# Mutating a minibinder against uracil-DNA glycosylase

Target, uracil-DNA glycosylase from Pseudomonadota: MHNFKFPNSWLKALEPSFDRAKLKELGKKIDQLVQQDVIIFPPLKKVFYALELVDFLDVKVLILGQDPYHQSGQANGLAFSVDSGSAVPPSLKNIYIELESDLGFRVPSHGDLTSWSKQGVLLLNSVLTVEEGSANAHKNLGWSIVTDAIISSLSKKGGIVKKYLHRA

Starting binder: QEPKYKIVVLASKSEKGEKTEYVALLVQEPEEGNPDKYSINPYIYDKEEFLEKYPEYREEVEEMFEELEKELEEQ

Predicted complex (target, then binder):
């Protein structure tokens, strides 16, 4: 589980400049935290779920979040998304409210954004793990080395639009 | 009743300097098996693909891209 595995299409795209030693180092740090009974979100099998849902060549839009939701049952591996049975978190609710006010849509009662990935939307957090109850707890764990490589490779490929769904 | 939709334009410039232009058709659709609940789903097209499929929107879409470029210059 703590031996993180990229989907093959992403590994091939990243491999020329990708620092696989950093991914191993992250895996060891996560293992140590789990051995200390630290609760980490999302479930470790879902850490790369966004990459599983959309292949490198199919990405059209990159939506960047900060880090995963930090309460039990929320984070599912997609930035801003929660599974259909979970309450819509404040950050996603604000996005929906903006869509309602600007576009006249009804606010959805659920926050499952999996269907967006089918359209080539990569829902990626820049930090891919978090500790329970502790927003940004892993901001310095080293995830940016991995996620910056993903972002850089997408920029080199071209054909993407980056969106930050952050509001001042 | 027809699904509610909106057209949104997206643009960026690649590392090589090439422009990328998408048209996203945002559609409010009922959930399967629960007609009182809705999702907002994007359908993302290349600009020229969209205009081939929906030529009636050419003027509106071109104006939207012009406005987007103006907003980006103001940042």
């Amino acid at each position: 589980m703590h031996n993180f595995k990229f989907p093959n299409s992403w590994l091939k795209a990243l491999e020329p400049s990708f620092d696989r030693a950093k991914l191993k180092e992250l895996g060891k740090k996560i293992d140590q935290l789990v051995q200390q009974d630290v609760i980490i979100f999302p479930p470790l099998k879902k850490v790369f779920y966004a990459l599983e849902l959309v292949d490198f060549l199919d990405v059209k839009v990159l939506i960047l979040g900060q880090d995963p939701y930090h309460q039990s049952g929320q984070a599912n591996g997609l930035a801003f998304s929660v599974d259909s049975g979970s309450a819509v978190p404040p950050s996603l609710k604000n996005i929906y409210i903006e869509l309602e006010s600007d576009l006249g849509f009804r606010v959805p009662s659920h926050g499952d954004l999996t269907s967006w990935s089918k359209q080539g939307v990569l829902l990626l957090n820049s930090v891919l793990t978090v500790e329970e109850g502790s927003a940004n707890a892993h901001k310095n764990l080293g995830w940016s080395i991995v996620t910056d490589a993903i972002i850089s490779s997408l920029s080199k490929k071209g054909g993407i639009v980056k969106k930050y769904l952050h509001r001042a | 009743q027809e699904p509610k939709y909106k057209i949104v334009v997206l643009a960026s410039k690649s590392e090589k300097g090439e422009k990328t232009e998408y048209v996203a058709l945002l559609v409010q659709e009922p959930e399967e098996g629960n007609p009182d609940k809705y999702s907002i789903n994007p359908y993302i097209y290349d600009k020229e693909e969209f205009l081939e499929k929906y030529p009636e929107y050419r003027e509106e879409v071109e104006e939207m891209f012009e406005e987007l470029e103006k907003e980006l210059e103001e940042q």

All structures and binding outcomes here are computed predictions, not measurements.

## Ser14Leu/Tyr22Trp/Asn41Leu

Does Ser14Leu/Tyr22Trp/Asn41Leu leave the target bound more firmly than the starting binder does?

Prediction: No, far less firmly. In the starting binder, Tyr22 packs against target Lys60, Gly159 and Val161, Asn41 hydrogen-bonds to target Ser115, and Ser14 makes no lasting contact. The candidate has no reliable pose, so tryptophan's bulk and the loss of asparagine's polar group are only suspects.

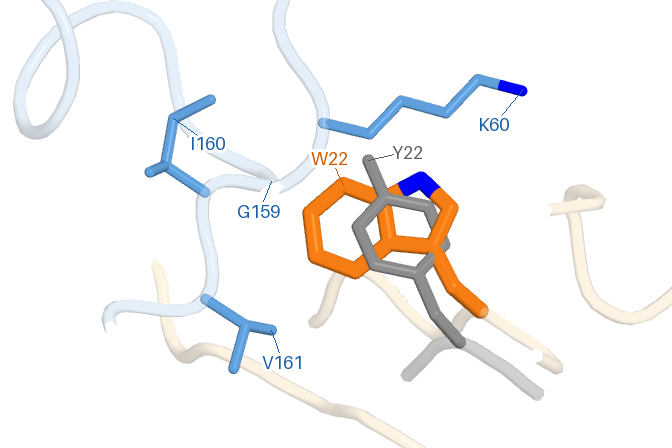
Tyr22Trp near target Lys60, Gly159, Ile160 and Val161, with the old side chain gray, the new orange and the target blue. The close-ups each come from a single predicted structure, whose polar contacts are dashed; the text follows the consensus of the predictions, so the two can differ.

## Gln28Ala

Does Gln28Ala improve, impair or maintain binding?

Prediction: It likely impairs binding. Gln28, on the binder's second strand, lies against target Phe105 and Arg106 and hydrogen-bonds to the Arg106 backbone. Alanine, short and nonpolar, keeps none of this. A new salt bridge from binder Lys6 to target Asp102 apparently cannot compensate.

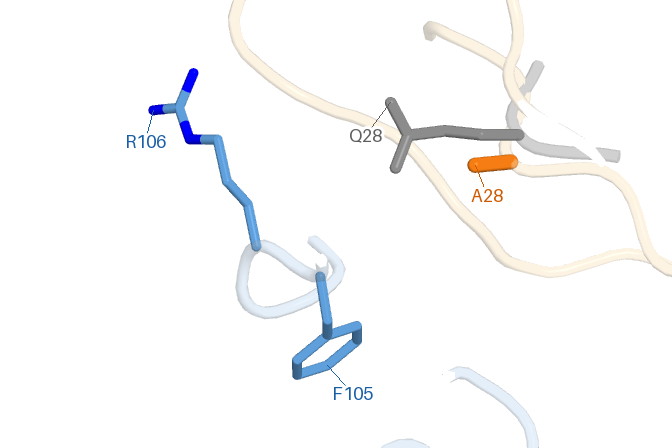
Gln28Ala beside target Phe105 and Arg106.

## Lys6Leu

Does Lys6Leu affect how the binder binds the target?

Prediction: It seems to, and binding weakens sharply. Lys6, on the first strand, rests against target Leu103 and Phe105. Leucine keeps Leu103 and meets Arg167 but loses Phe105. Lysine's long, flexible hydrocarbon stem may fit this surface better than a branched side chain.

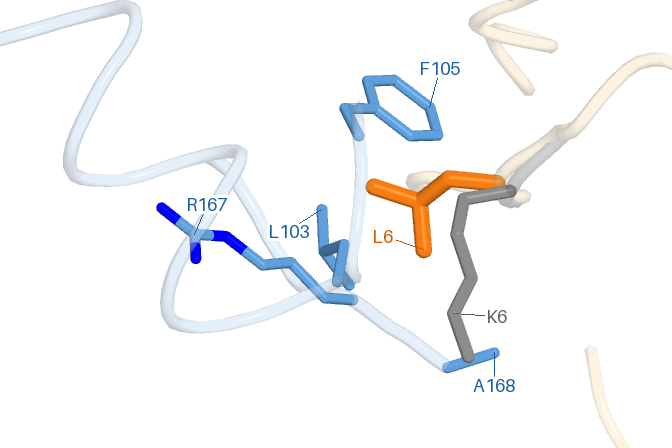
Lys6Leu with target Leu103, Phe105, Arg167 and Ala168.

## Lys6Pro/Glu15Gln/Pro42Met/Ile44Leu

Would Lys6Pro/Glu15Gln/Pro42Met/Ile44Leu hold the target more firmly than the running best?

Prediction: No, less firmly. Pro6 loses target Phe105, as Leu6 does, and binder Lys4 lets go of Gly104 and Phe105. Met42 retains proline's contact with target Trp116, Leu44 gains Val61 but drops a backbone hydrogen bond to Lys60, and position 15 stays uninvolved. Poorer coverage of Phe105 is a plausible cause, though no mutation is isolated.

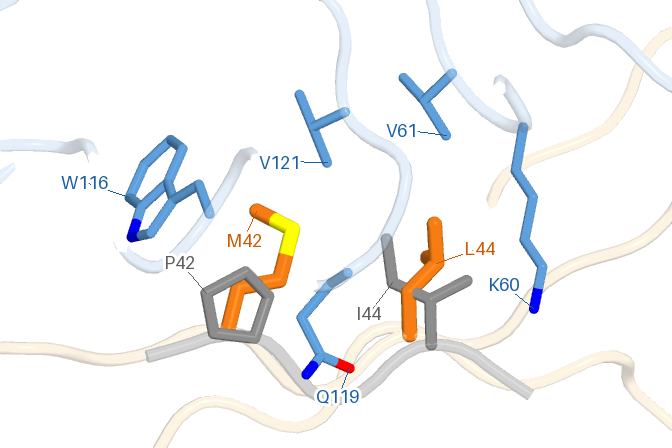
Ile44Leu and Pro42Met among target Lys60, Val61, Trp116, Gln119 and Val121.

## Gln28Ser/Ile40Val/Tyr43Phe

Is Gln28Ser/Ile40Val/Tyr43Phe likely to improve, impair or maintain binding?

Prediction: It likely impairs binding severely, and the candidate cannot be placed with confidence. In the running best, Ile40 nestles against target Leu99, Phe105 and Pro108, while Tyr43 only grazes Gln119. Serine may be too short to replace Gln28, as alanine seems to be.

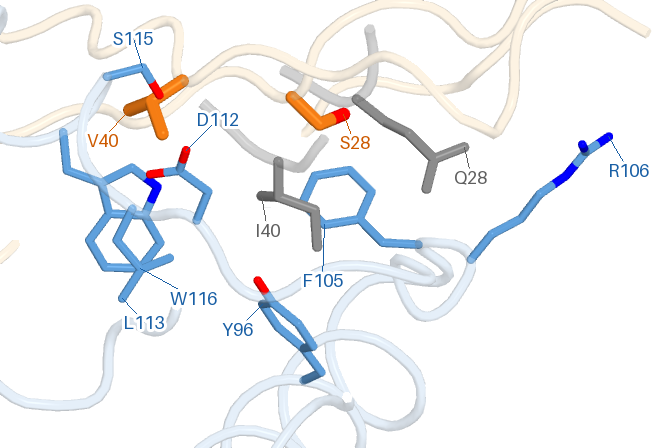
Ile40Val and Gln28Ser overlaid on the earlier pose, near target Phe105, Arg106 and Trp116.

## Glu15Gln/Val27Gly/Tyr38Arg/Pro42Glu

Does Glu15Gln/Val27Gly/Tyr38Arg/Pro42Glu make a difference to binding?

Prediction: It seems to, with much weaker binding and no dependable pose. Binder Glu15 and Val27 have no stable target contacts to lose, but Tyr38 packs against and hydrogen-bonds to target Arg106. Arginine there could repel its partner, Glu42 would put a charge against target Trp116, and glycine could loosen the second strand.

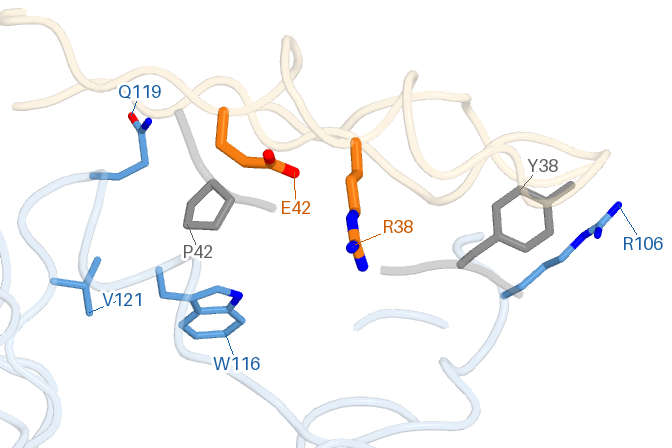
Tyr38Arg and Pro42Glu overlaid on the earlier pose, with target Arg106, Trp116, Gln119 and Val121.

## Leu10Asn/Tyr38Leu/Ile44Tyr

Does Leu10Asn/Tyr38Leu/Ile44Tyr grip the target more firmly than the running best?

Prediction: No, much less firmly, and its placement is uncertain. The mutations replace Leu10's nonpolar contact with target Val161, remove Tyr38's hydrogen-bonding hydroxyl, and put a large ring where Ile44 meets target Lys60. Any of these could contribute.

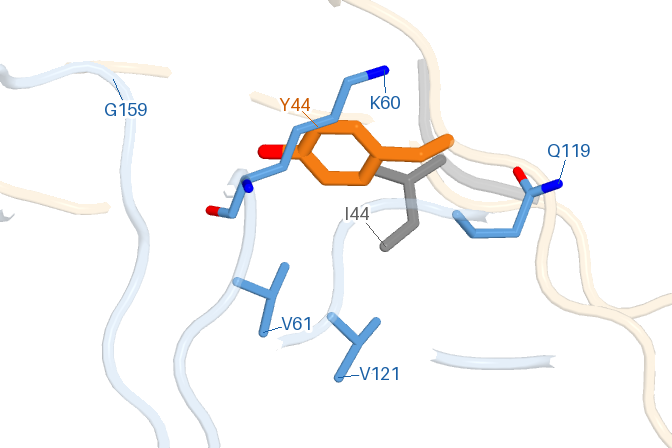
Ile44Tyr overlaid on the earlier pose, near target Lys60, Val61, Gln119, Val121 and Gly159.

## Lys4Leu

Will Lys4Leu improve, impair or maintain binding?

Prediction: It likely improves binding, and becomes the running best. This binder loop position gives up a hydrogen bond to the target's Gly104 backbone but stays against Phe105, while binder Val8 gains contact with Leu103. Hydrogen bonds from binder Glu31 and Tyr38 also disappear, so better nonpolar packing may outweigh the polar losses.

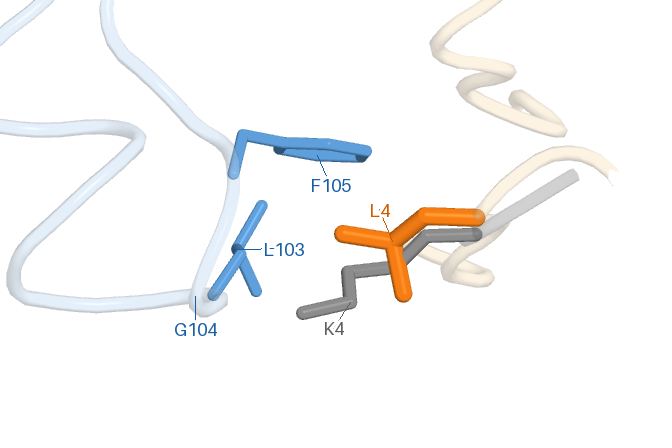
Lys4Leu beside target Leu103, Gly104 and Phe105.

## Thr20Ser/Glu21Ala/Tyr22Lys/Leu68Gln

Does Thr20Ser/Glu21Ala/Tyr22Lys/Leu68Gln affect binding?

Prediction: It seems to, and binding improves, so all four mutations carry forward. Ser20 adds a hydrogen bond to the target's Ile160 backbone. Lys22 preserves tyrosine's packing against Lys60 and Val161 and its bond to the Gly159 backbone. Ala21 brushes Val161, and Gln68 makes no lasting contact.

Binder Ala11 now hydrogen-bonds to target Lys163, and Ser12 switches its bond from the Ile160 backbone to that of Lys162. Slimmer side chains may let the strands settle together, but the credit belongs to the set.

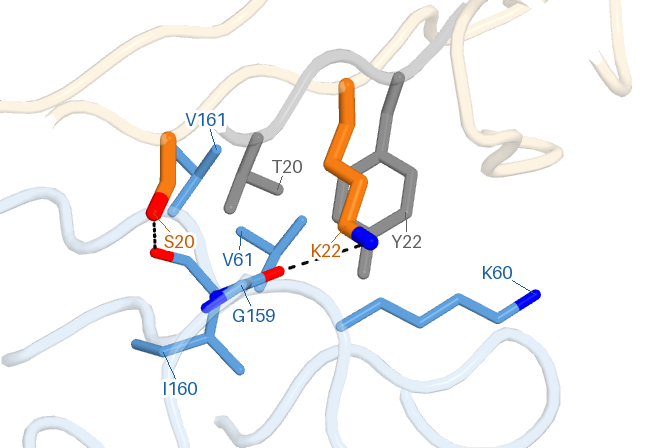
Tyr22Lys and Thr20Ser with target Lys60, Val61, Gly159, Ile160 and Val161.

## Ser14Asn/Glu31Val/Lys37Asp

Does Ser14Asn/Glu31Val/Lys37Asp leave the target more firmly bound than the running best does?

Prediction: Yes, more firmly, and it becomes the running best. Lys37, in a binder loop, hydrogen-bonds to target Ser84 and leans on His110. Asp37 instead bonds to the Ser109 backbone, a natural role for a short hydrogen-bond acceptor. Binder Tyr38 regains its bond to Arg106, while Asn14 and Val31 merely skim target Ser155 and His110. The individual contributions remain unresolved.

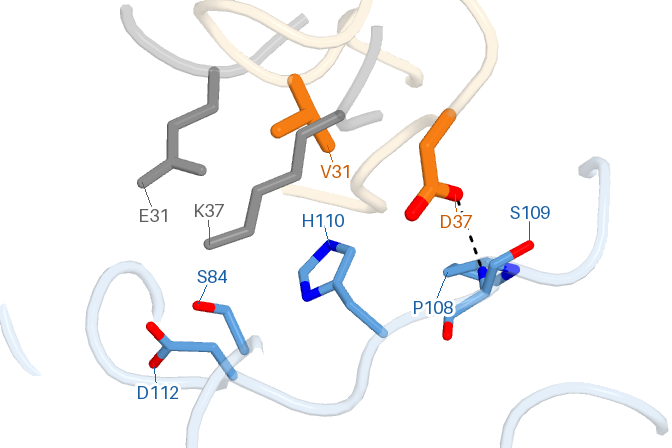
Lys37Asp and Glu31Val near target Ser84, Pro108, Ser109, His110 and Asp112.

## Tyr5Glu/Ala11Lys/Asn14Gln/Met64Arg

Does Tyr5Glu/Ala11Lys/Asn14Gln/Met64Arg improve, impair or maintain binding?

Prediction: It likely impairs binding. Lys11 loses alanine's backbone hydrogen bond to target Lys163, perhaps through crowding or charge repulsion. Glu5 and Gln14 drop faint contacts with target Phe105 and Ser155, and position 64 stays uninvolved. Binder Val8 and Ser12 also lose packing, suggesting that the first strand sits less snugly.

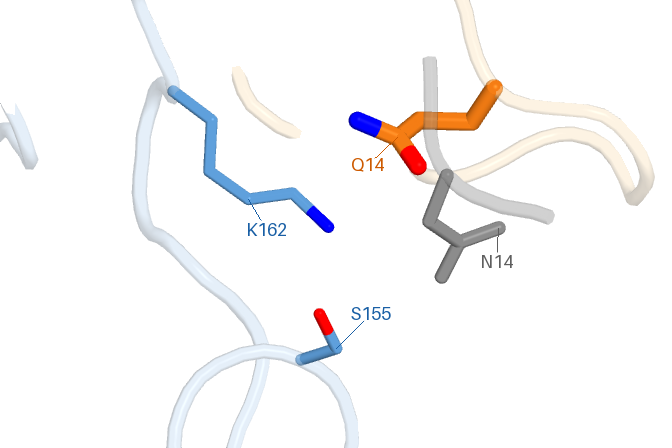
Asn14Gln near target Ser155 and Lys162.

## Tyr5Thr/Ser39Asn/Ile40Tyr

Does Tyr5Thr/Ser39Asn/Ile40Tyr alter binding?

Prediction: It seems to, and binding weakens greatly. Tyr40 keeps isoleucine's partners and adds target Tyr96 and Arg106. Asn39 retains the hydrogen bond to target His110, and Thr5 still grazes Phe105. Although binder Val8 loses Leu103, the contacts do not explain so large a drop; the ring at position 40 may fit only with strain.

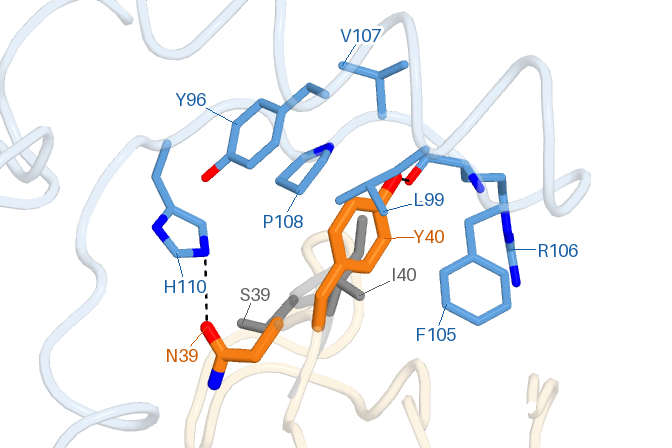
Ile40Tyr and Ser39Asn among target Tyr96, Leu99, Phe105, Arg106, Pro108 and His110.

## Ile40Val

Does Ile40Val hold the target more firmly than the running best?

Prediction: No, about as firmly, so Ile40 stays. The smaller valine loses target Pro108 but keeps Leu99, Phe105 and the backbone hydrogen bond to Trp116. This tolerance suggests that valine is not the main problem in Gln28Ser/Ile40Val/Tyr43Phe, although the surrounding sequence differs.

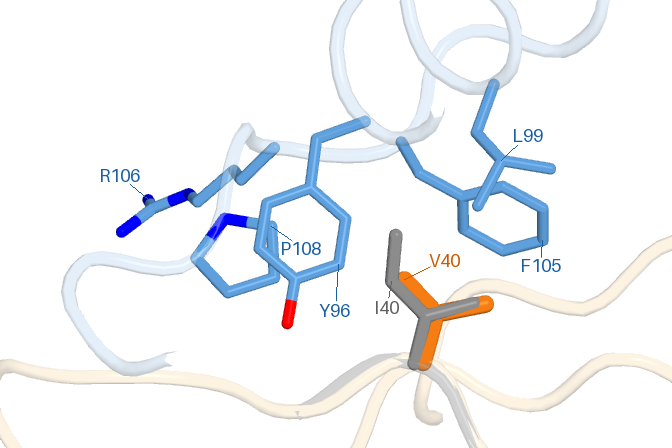
Ile40Val with target Tyr96, Leu99, Phe105, Arg106 and Pro108.

## Leu4Phe/Ala21Glu/Gln28Ile/Asp37Glu

Would Leu4Phe/Ala21Glu/Gln28Ile/Asp37Glu improve, impair or maintain binding?

Prediction: It likely impairs binding badly, leaving no trustworthy pose. Isoleucine cannot reproduce Gln28's side-chain hydrogen bond to target Arg106. The other mutations enlarge residues beside target Phe105, Val161 and Ser109, so crowding is also possible.

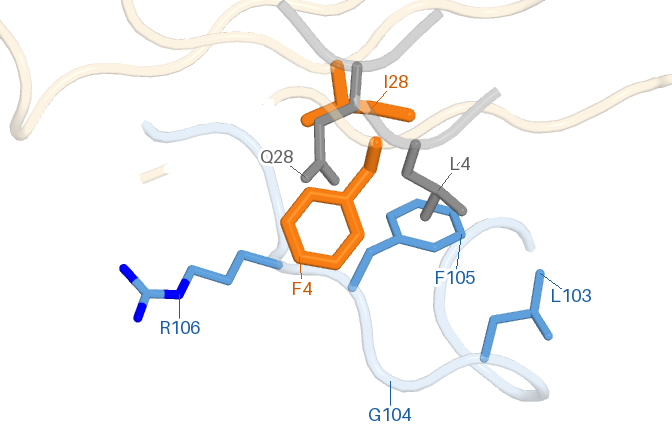
Gln28Ile and Leu4Phe near target Leu103, Gly104, Phe105 and Arg106.

## Pro42Met

Does Pro42Met affect binding?

Prediction: It doesn't appear to, so Pro42 stays. Both nonpolar side chains rest against target Trp116, and a new hydrogen bond from binder Glu15 to target Ser155 brings no evident gain. The loss with Lys6Pro/Glu15Gln/Pro42Met/Ile44Leu therefore probably stems from its other mutations.

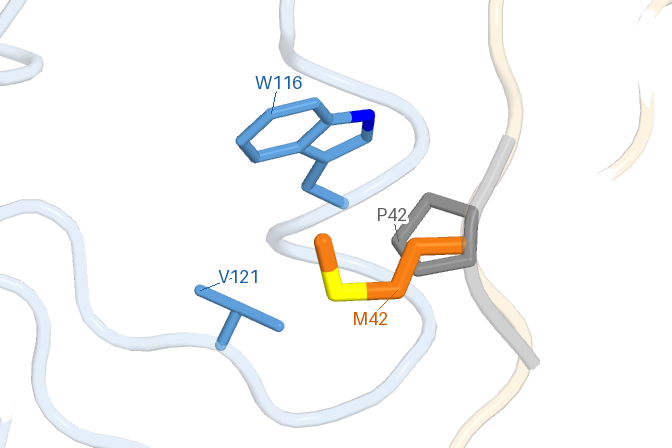
Pro42Met beside target Trp116 and Val121.

## The final design

The best design carries Lys4Leu/Ser14Asn/Thr20Ser/Glu21Ala/Tyr22Lys/Glu31Val/Lys37Asp/Leu68Gln. It is predicted to bind far better than the starting binder, with a confidently modelled interface.

Final binder: QEPLYKIVVLASKNEKGEKSAKVALLVQEPVEGNPDDYSINPYIYDKEEFLEKYPEYREEVEEMFEEQEKELEEQ

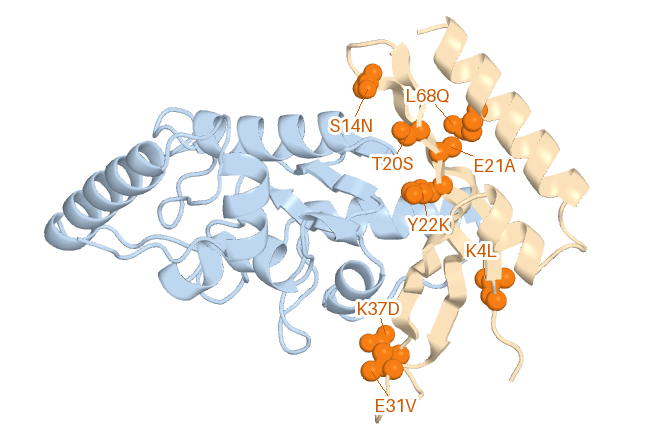
The final complex, with the target pale blue, the binder pale orange and side chains that differ from the start as orange spheres.

## What this target wants

The predictions favor close coverage of the target's nonpolar Leu99, Leu103 and Phe105. On the binder, that means leucine at 4, long lysine at 6, support from Val8 and Leu26, and isoleucine or valine at 40. Target Trp116 accepts proline or methionine at 42.

They also favor polar partners along the target loop from Arg106 to His110: binder Gln28, Asp37, Tyr38 and Ser39. Along target Gly159 to Lys163, they favor small residues at binder positions 11, 12 and 20, with slender lysine at 22. Binder Asn41 and Ile44 complete the interface at target Ser115 and Lys60.

The clearest changes to avoid are Gln28Ala and Lys6Leu, each predicted to weaken binding on its own. Replacing Tyr38, or introducing larger rings at 22, 40 or 44, also looks unfavorable, though that evidence comes only from combined mutations.